A glutamate on a helix, beside a patch of leucines, marks this site on phosphohistidine phosphatase from Actinomycetes. The binder is a 124-residue nanobody. All structures and binding effects described here are computed, not measured.

Target: MAIAQHRLVIVRHAKSAWPEGVPDLRRPLGERGLRDAPAIGRWLRERIGQVDMVLCSPALRTRQTWELAAAELDDPPAPRFDDRVYAAGAGELLGVIRELPEDTGTAVVVGHNPALQDFVELLTGKALEMKTSAIAVVAWPRGWVDAAARVAVLEEHATPRG

Starting binder: DVQLVESGGGLVQAGGSLRLSCAASGFTFSLYSMYWGRQAPGKGREWVSGIIPVEDKTAYASSVKGRFTISRDNAKNTLYLQMNNLKPEDTALYYCARSVLLTFRVKDSEFDHWGQGTQVTVSS

A model of the two together, with the target as the first chain:
Amino acid sequence: MAIAQHRLVIVRHAKSAWPEGVPDLRRPLGERGLRDAPAIGRWLRERIGQVDMVLCSPALRTRQTWELAAAELDDPPAPRFDDRVYAAGAGELLGVIRELPEDTGTAVVVGHNPALQDFVELLTGKALEMKTSAIAVVAWPRGWVDAAARVAVLEEHATPRG
Amino acid sequence: DVQLVESGGGLVQAGGSLRLSCAASGFTFSLYSMYWGRQAPGKGREWVSGIIPVEDKTAYASSVKGRFTISRDNAKNTLYLQMNNLKPEDTALYYCARSVLLTFRVKDSEFDHWGQGTQVTVSS
Repeated sequence: MAIAQHRLVIVRHAKSAWPEGVPDLRRPLGERGLRDAPAIGRWLRERIGQVDMVLCSPALRTRQTWELAAAELDDPPAPRFDDRVYAAGAGELLGVIRELPEDTGTAVVVGHNPALQDFVELLTGKALEMKTSAIAVVAWPRGWVDAAARVAVLEEHATPRG
Repeated sequence: DVQLVESGGGLVQAGGSLRLSCAASGFTFSLYSMYWGRQAPGKGREWVSGIIPVEDKTAYASSVKGRFTISRDNAKNTLYLQMNNLKPEDTALYYCARSVLLTFRVKDSEFDHWGQGTQVTVSS
């Protein structure tokens, strides 16, 4: 008897700032993003509950988004940083997801557009706008190793704001 | 270039007060966590206080809580440390520092910039 629920929670980082002379990788959240990122966490606490694994792009804006969101959760896992979440397109993200341990019930991915928006469309067949702070929750009917195009069900889409 | 320049240190009698300032330039001050640390003679660097850019929440080392107050003025790009009821054990070189992390206390390796420091000497 297993809870055969694999959920992928896809999170686009909160709004970043555009400081002069700062490389893209080091762009911090802006004022709006600093307000919205905790709202992502409160939403996750209310709607998702337990999070088993977090894959996060190494970019500052994604790290800060998760740091603030995680502060709202009861027992969040430490994020695992993966360069492919920063640089990859939707197809490579599929490969990243296939590597998840099969005993992972709920995984969060914190990343960037256009890759995350394209990835939601790849998985579900639905073109869905992923604004900053947007969340898409997709259900996985099989194991992570079986992740493929058009096999996931979009269960929820939200854009929490603080 | 990011610069942090401390001022306001000096010699003060035990029980006295000082206000330290840290003038910041070269970055968008309001978006970063800011910290005060200190290094006493013969000791490693000690975290004193932090202020994060989320509602300007603050935290303090237990040795200074109730006596020191961290604050920031984002319009002036300046961080402050008000130090009251100073004790000889507060004698140290005081540094302000910046981090991209959004936590009250960070490891020394997680500061990405810090100033030259300002000396505070508390005589008995």

Numbering runs sequentially along each chain, not by an antibody scheme, and all substitutions are in the binder.

Initially, CDR1 residue L31 rests on target G30, while CDR2 residues P53 and V54 meet target L34 and L68, respectively. In CDR3, V100 touches target L60, and L102 lies against target Q64, L68 and the glutamate, E67. This loop's backbone hydrogen-bonds to target Q64 and E67.

## Mutant 1

Do E55→R, T103→S and E110→Y make the starting design a tighter or looser binder?

Result: Tighter, by prediction, and all three carry forward. S103 keeps the backbone hydrogen bond to target E67 and trades threonine's packing for another hydrogen bond there. That may help, but its share is unclear, even though positions 55 and 110 make no steady contact.

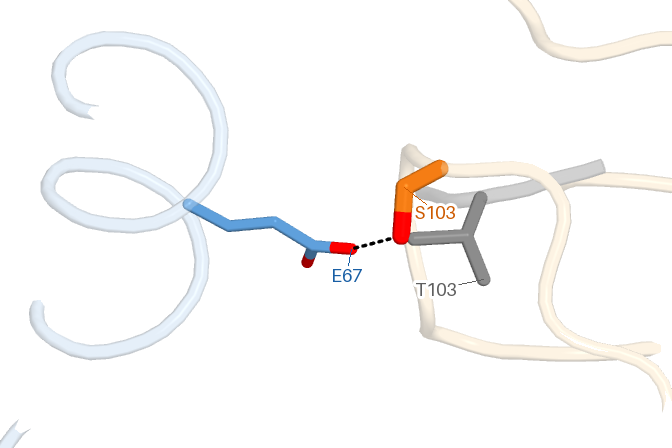
T103→S beside target E67, with the old side chain gray, the new one orange and target residues blue. Dashes in these pictures mark polar contacts in a single prediction; only those that persist from model to model count as bonds in the text.

## Mutant 2

Is the effect of P53→L, L101→Y and L102→N on affinity positive, negative or null?

Result: Strongly negative, as computed. Beforehand, P53 touches target L34, L101 grazes target E67, and L102 contacts target L34, Q64 and L68. The mutant cannot be placed reliably, though polar asparagine plausibly suits those leucines poorly.

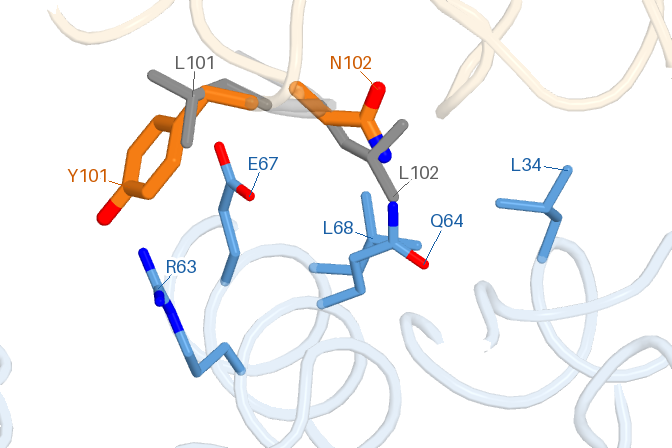
L102→N and L101→Y overlaid on the earlier pose, with target L34, R63, Q64, E67 and L68.

## Mutant 3

What do V100→L and L102→F do to binding?

Result: They enhance predicted binding and are kept. L100 retains its contacts and reaches target R26. F102 packs against target E67 as well as L34, Q64 and L68. Elsewhere, binder Y32, V54 and L101 gain contacts with target P28, L34 and R63, respectively, while S103 loses its extra hydrogen bond. The larger hydrophobic side chains probably fill the interface better.

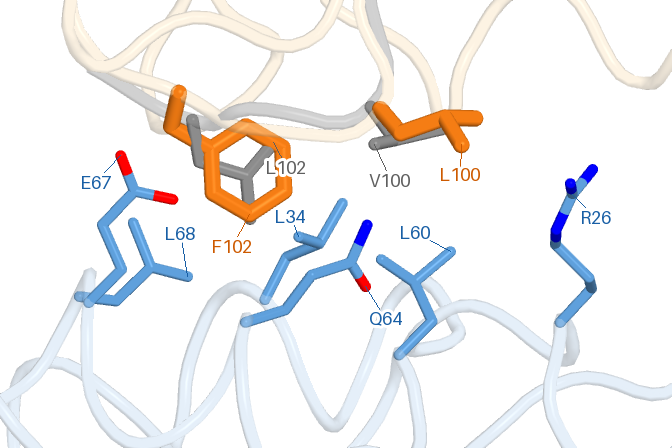
L102→F and V100→L with target R26, L34, L60, Q64, E67 and L68.

## Mutant 4

Can I order P53→E with D108→K without worrying about losing binding?

Result: No, binding is expected to drop sharply. P53 originally touches target L34, while D108 in CDR3 only brushes target E67. No dependable pose emerges, but a charge beside that leucine is a plausible liability.

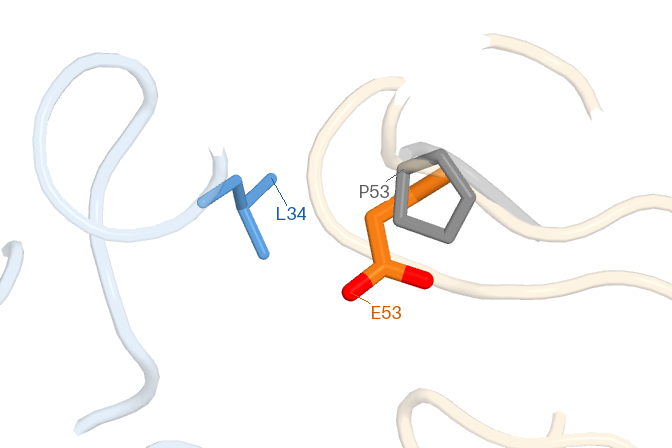
P53→E overlaid on the earlier pose, beside target L34.

## Mutant 5

What is the net effect of L31→I and P53→Y?

Result: A large net loss in modelled binding. The binder shifts, with position 31 moving from target G30 and E31 to E31, L34 and R35. Y53 hydrogen-bonds to the backbone of target L34 and touches L68, while binder V54 leaves both leucines for target P38. Tyrosine may be too bulky for proline's place.

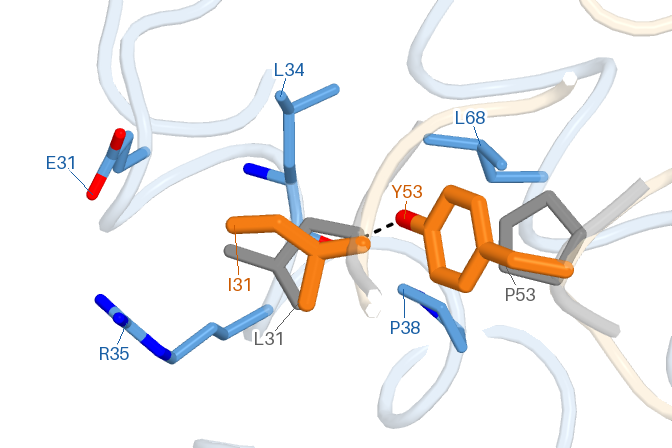
L31→I and P53→Y, with the old binder overlaid on the new pose, near target E31, L34, R35, P38 and L68.

## Mutant 6

Do T28→R, V54→I and F102→I strengthen, weaken or preserve binding?

Result: They weaken it greatly, by this prediction. Beforehand, T28 in CDR1 skims target P19, and both V54 and F102 contact target L34 and L68. Reshaping both may spoil that fit, but there is no trustworthy pose to check.

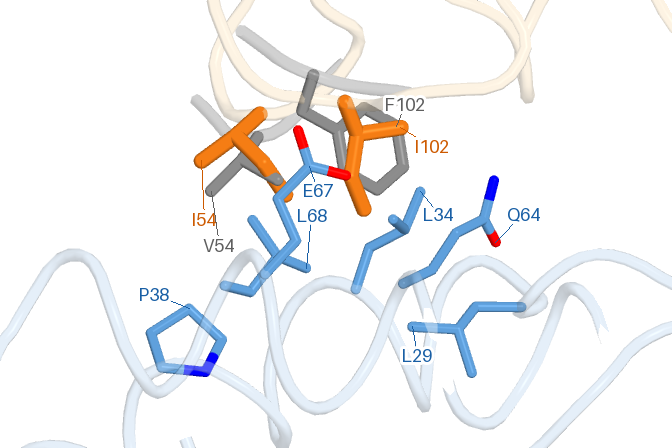
F102→I and V54→I with target L29, L34, P38, Q64, E67 and L68.

## Mutant 7

Against the best design so far, is F102→L with Y110→E tighter or looser?

Result: Looser, in the model. L102 loses phenylalanine's contact with target L34, and E110 gives up tyrosine's faint touch on target R26 and R63. Binder L101 also leaves target R63, though S103 regains its extra hydrogen bond. Reduced packing is a likely cause.

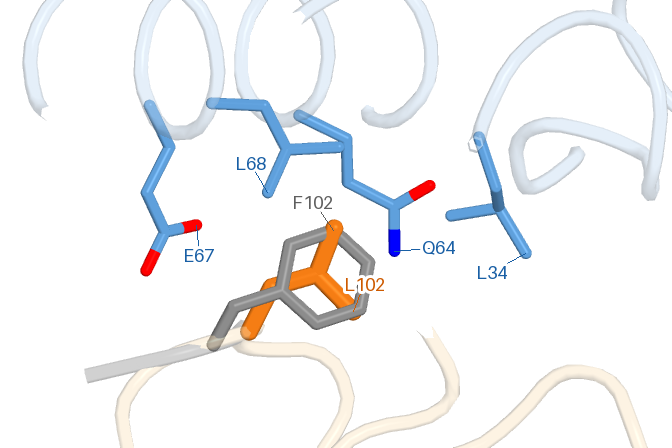
F102→L with target L34, Q64, E67 and L68.

## Mutant 8

Do L100→E, F102→L and Y110→E have a positive, negative or null effect?

Result: Negative for predicted affinity. E100 forms a salt bridge with target R26, and L102 keeps phenylalanine's partners this time. However, binder V54 loses target L34, and binder L101 loses target R63. The new charge pair apparently cannot rescue the other two substitutions.

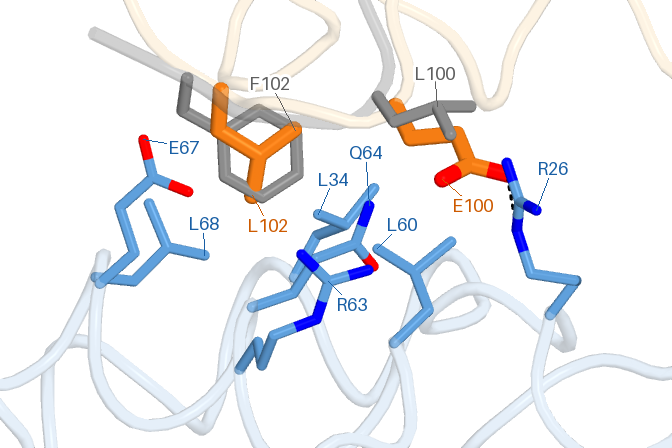
F102→L and L100→E with target R26, L34, L60, R63, Q64, E67 and L68.

## Mutant 9

How does binding respond to L100→E and F111→Y?

Result: Computed binding is impaired. E100 swaps packing against target R26 for a salt bridge, keeping its contacts with target L60 and Q64. Position 111 in CDR3 makes no steady contact either way. The contacts alone do not explain the loss; stripping water from glutamate may cost more than the bridge repays.

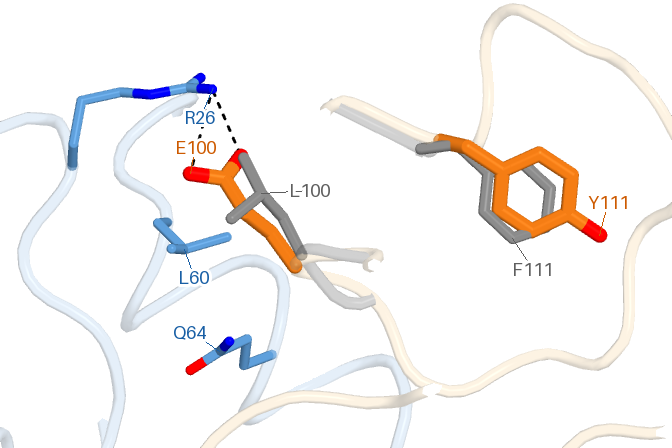
L100→E and F111→Y with target R26, L60 and Q64.

## Mutant 10

Can I order L101→F, S103→G and Y110→F together without sacrificing binding?

Result: Yes, binding is predicted to improve, making this the best design so far. Where L101 meets only target R63, F101 spreads across target L60, R63, Q64 and E67. G103 loses the backbone hydrogen bond to target E67, and F110 has no steady contact. The ring's broad coverage may drive the gain, though no mutant isolates it.

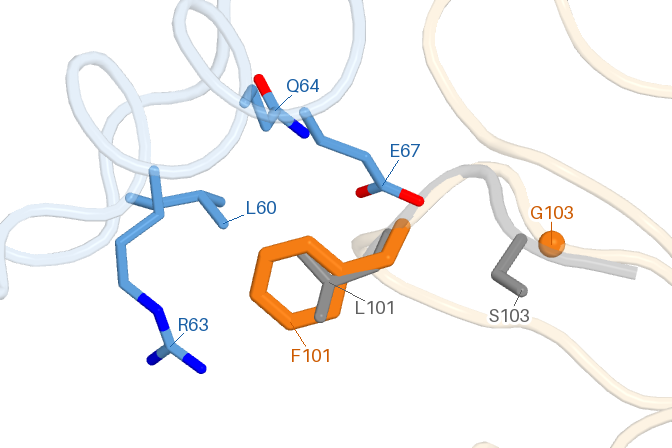
L101→F and S103→G with target L60, R63, Q64 and E67.

## Mutant 11

What net change follows L100→V, F101→L and F102→L?

Result: A large predicted loss of binding. V100 keeps leucine's contacts, but L101 only grazes target R63 and E67, and L102 stops packing against target L34 and E67. Binder Y32 also loses target P28. The smaller side chains seem to underfill the site.

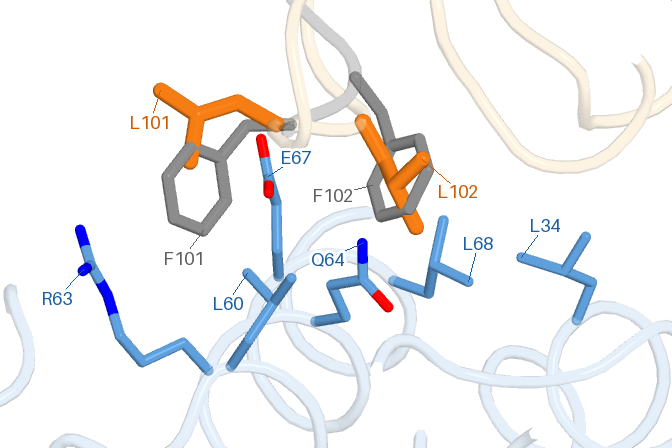
F102→L and F101→L with target L34, L60, R63, Q64, E67 and L68.

## Mutant 12

What is the best estimate for T28→I, F101→Y and F102→I: stronger, weaker or preserved binding?

Result: Much weaker, as modelled. I28 settles against target P19, but Y101 retains only target E67, against which I102 no longer packs. Binder V54 loses target L68. Tyrosine's hydroxyl may unseat the ring, although losing F102 could matter as much.

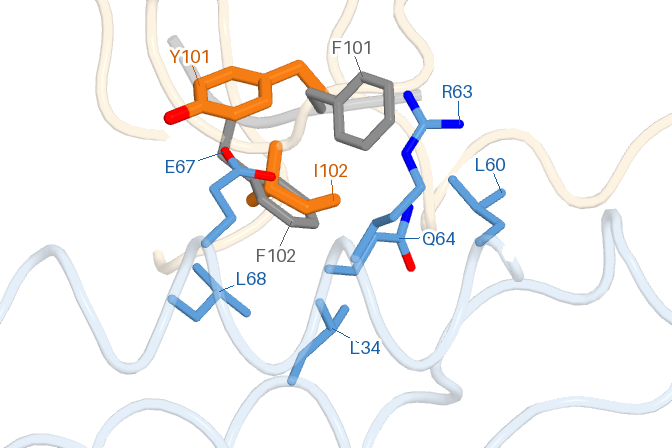
F102→I and F101→Y with target L34, L60, R63, Q64, E67 and L68.

## Mutant 13

Do T28→V, F101→L and F102→L tighten or loosen binding?

Result: They are predicted to loosen it greatly. Both leucines lose packing as in mutant 11. V28 meets target P19, and binder D112 forms a salt bridge with target R26, though binder R98 brings a like charge near that arginine. The added contacts apparently cannot replace the two rings.

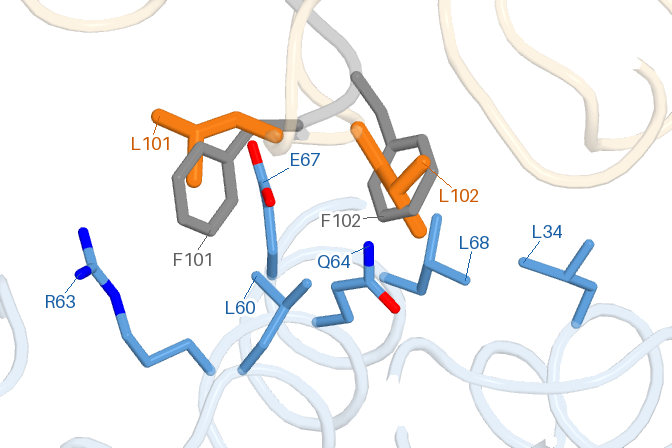
F102→L and F101→L beside target L34, L60, R63, Q64, E67 and L68.

## Mutant 14

Is L100→E with F102→L positive, negative or null for affinity?

Result: Strongly negative, by prediction. E100 gains salt bridges to target R26 and R63, as does binder R105 to target E67. However, L102 stops packing against target E67, and binder F101 loses target L60, R63 and Q64. Charge pairs seem a poor exchange for that packing.

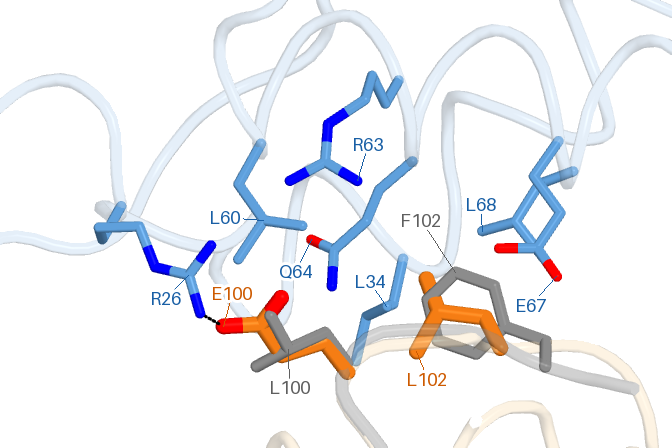
F102→L and L100→E beside target R26, L34, L60, R63, Q64, E67 and L68.

## Mutant 15

What happens to binding with Y32→D, L100→E and F102→L?

Result: Predicted binding is severely impaired. This adds to mutant 14 the removal of a ring resting on target P28. No reliable pose reveals the new contacts, and the other two substitutions already fare badly, so aspartate's role is unknown.

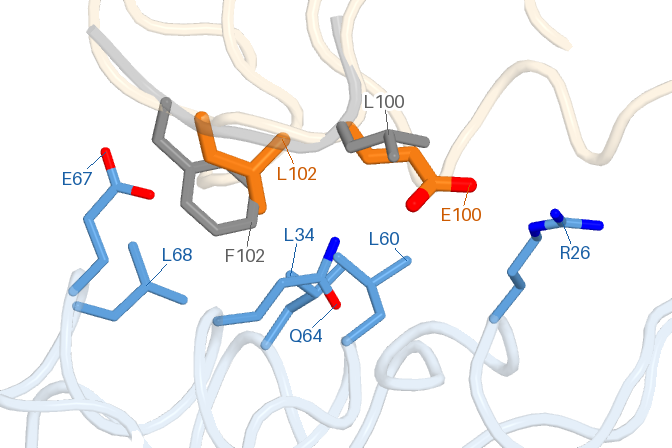
F102→L and L100→E overlaid on the earlier pose, with target R26, L34, L60, Q64, E67 and L68.

## What this target wants

Mutant 10 is the overall best, predicted to bind far better than the start, with a confidently modelled interface. It carries E55→R, V100→L, L101→F, L102→F, T103→G and E110→F.

Final binder: DVQLVESGGGLVQAGGSLRLSCAASGFTFSLYSMYWGRQAPGKGREWVSGIIPVRDKTAYASSVKGRFTISRDNAKNTLYLQMNNLKPEDTALYYCARSLFFGFRVKDSFFDHWGQGTQVTVSS

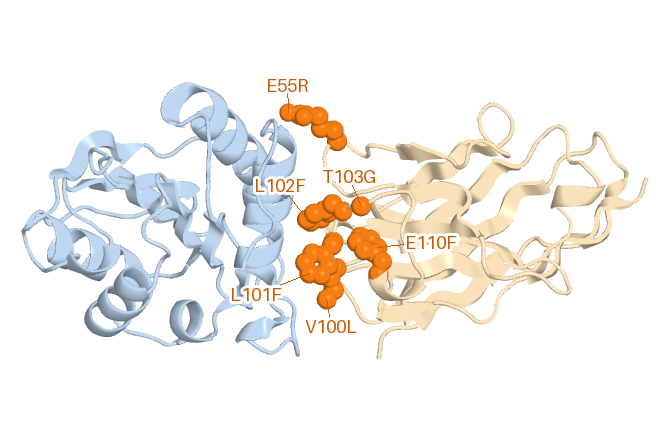
The final complex, with the target pale blue, the binder pale orange and side chains that differ from the start as orange spheres.

The predictions favor a large hydrophobic stretch in CDR3: leucine at 100 against target L60, phenylalanine at 101 across target L60, R63, Q64 and E67, and phenylalanine at 102 reaching target L34 and L68. Backbone hydrogen bonds from 100 and 102 tie this stretch to target Q64 and E67. Around it, the favored design keeps compact, nonpolar P53 and V54 against the target's leucines, L31 on target G30 and E31, and Y32 on target P28. Binder positions 55, 103 and 110 end with little or no contact, and their individual value is unresolved.

The predictions disfavor designs that replace P53, shrink either phenylalanine or put glutamate at 100, although each of these comes with other substitutions. Overall, they favor preserving broad packing over adding salt bridges.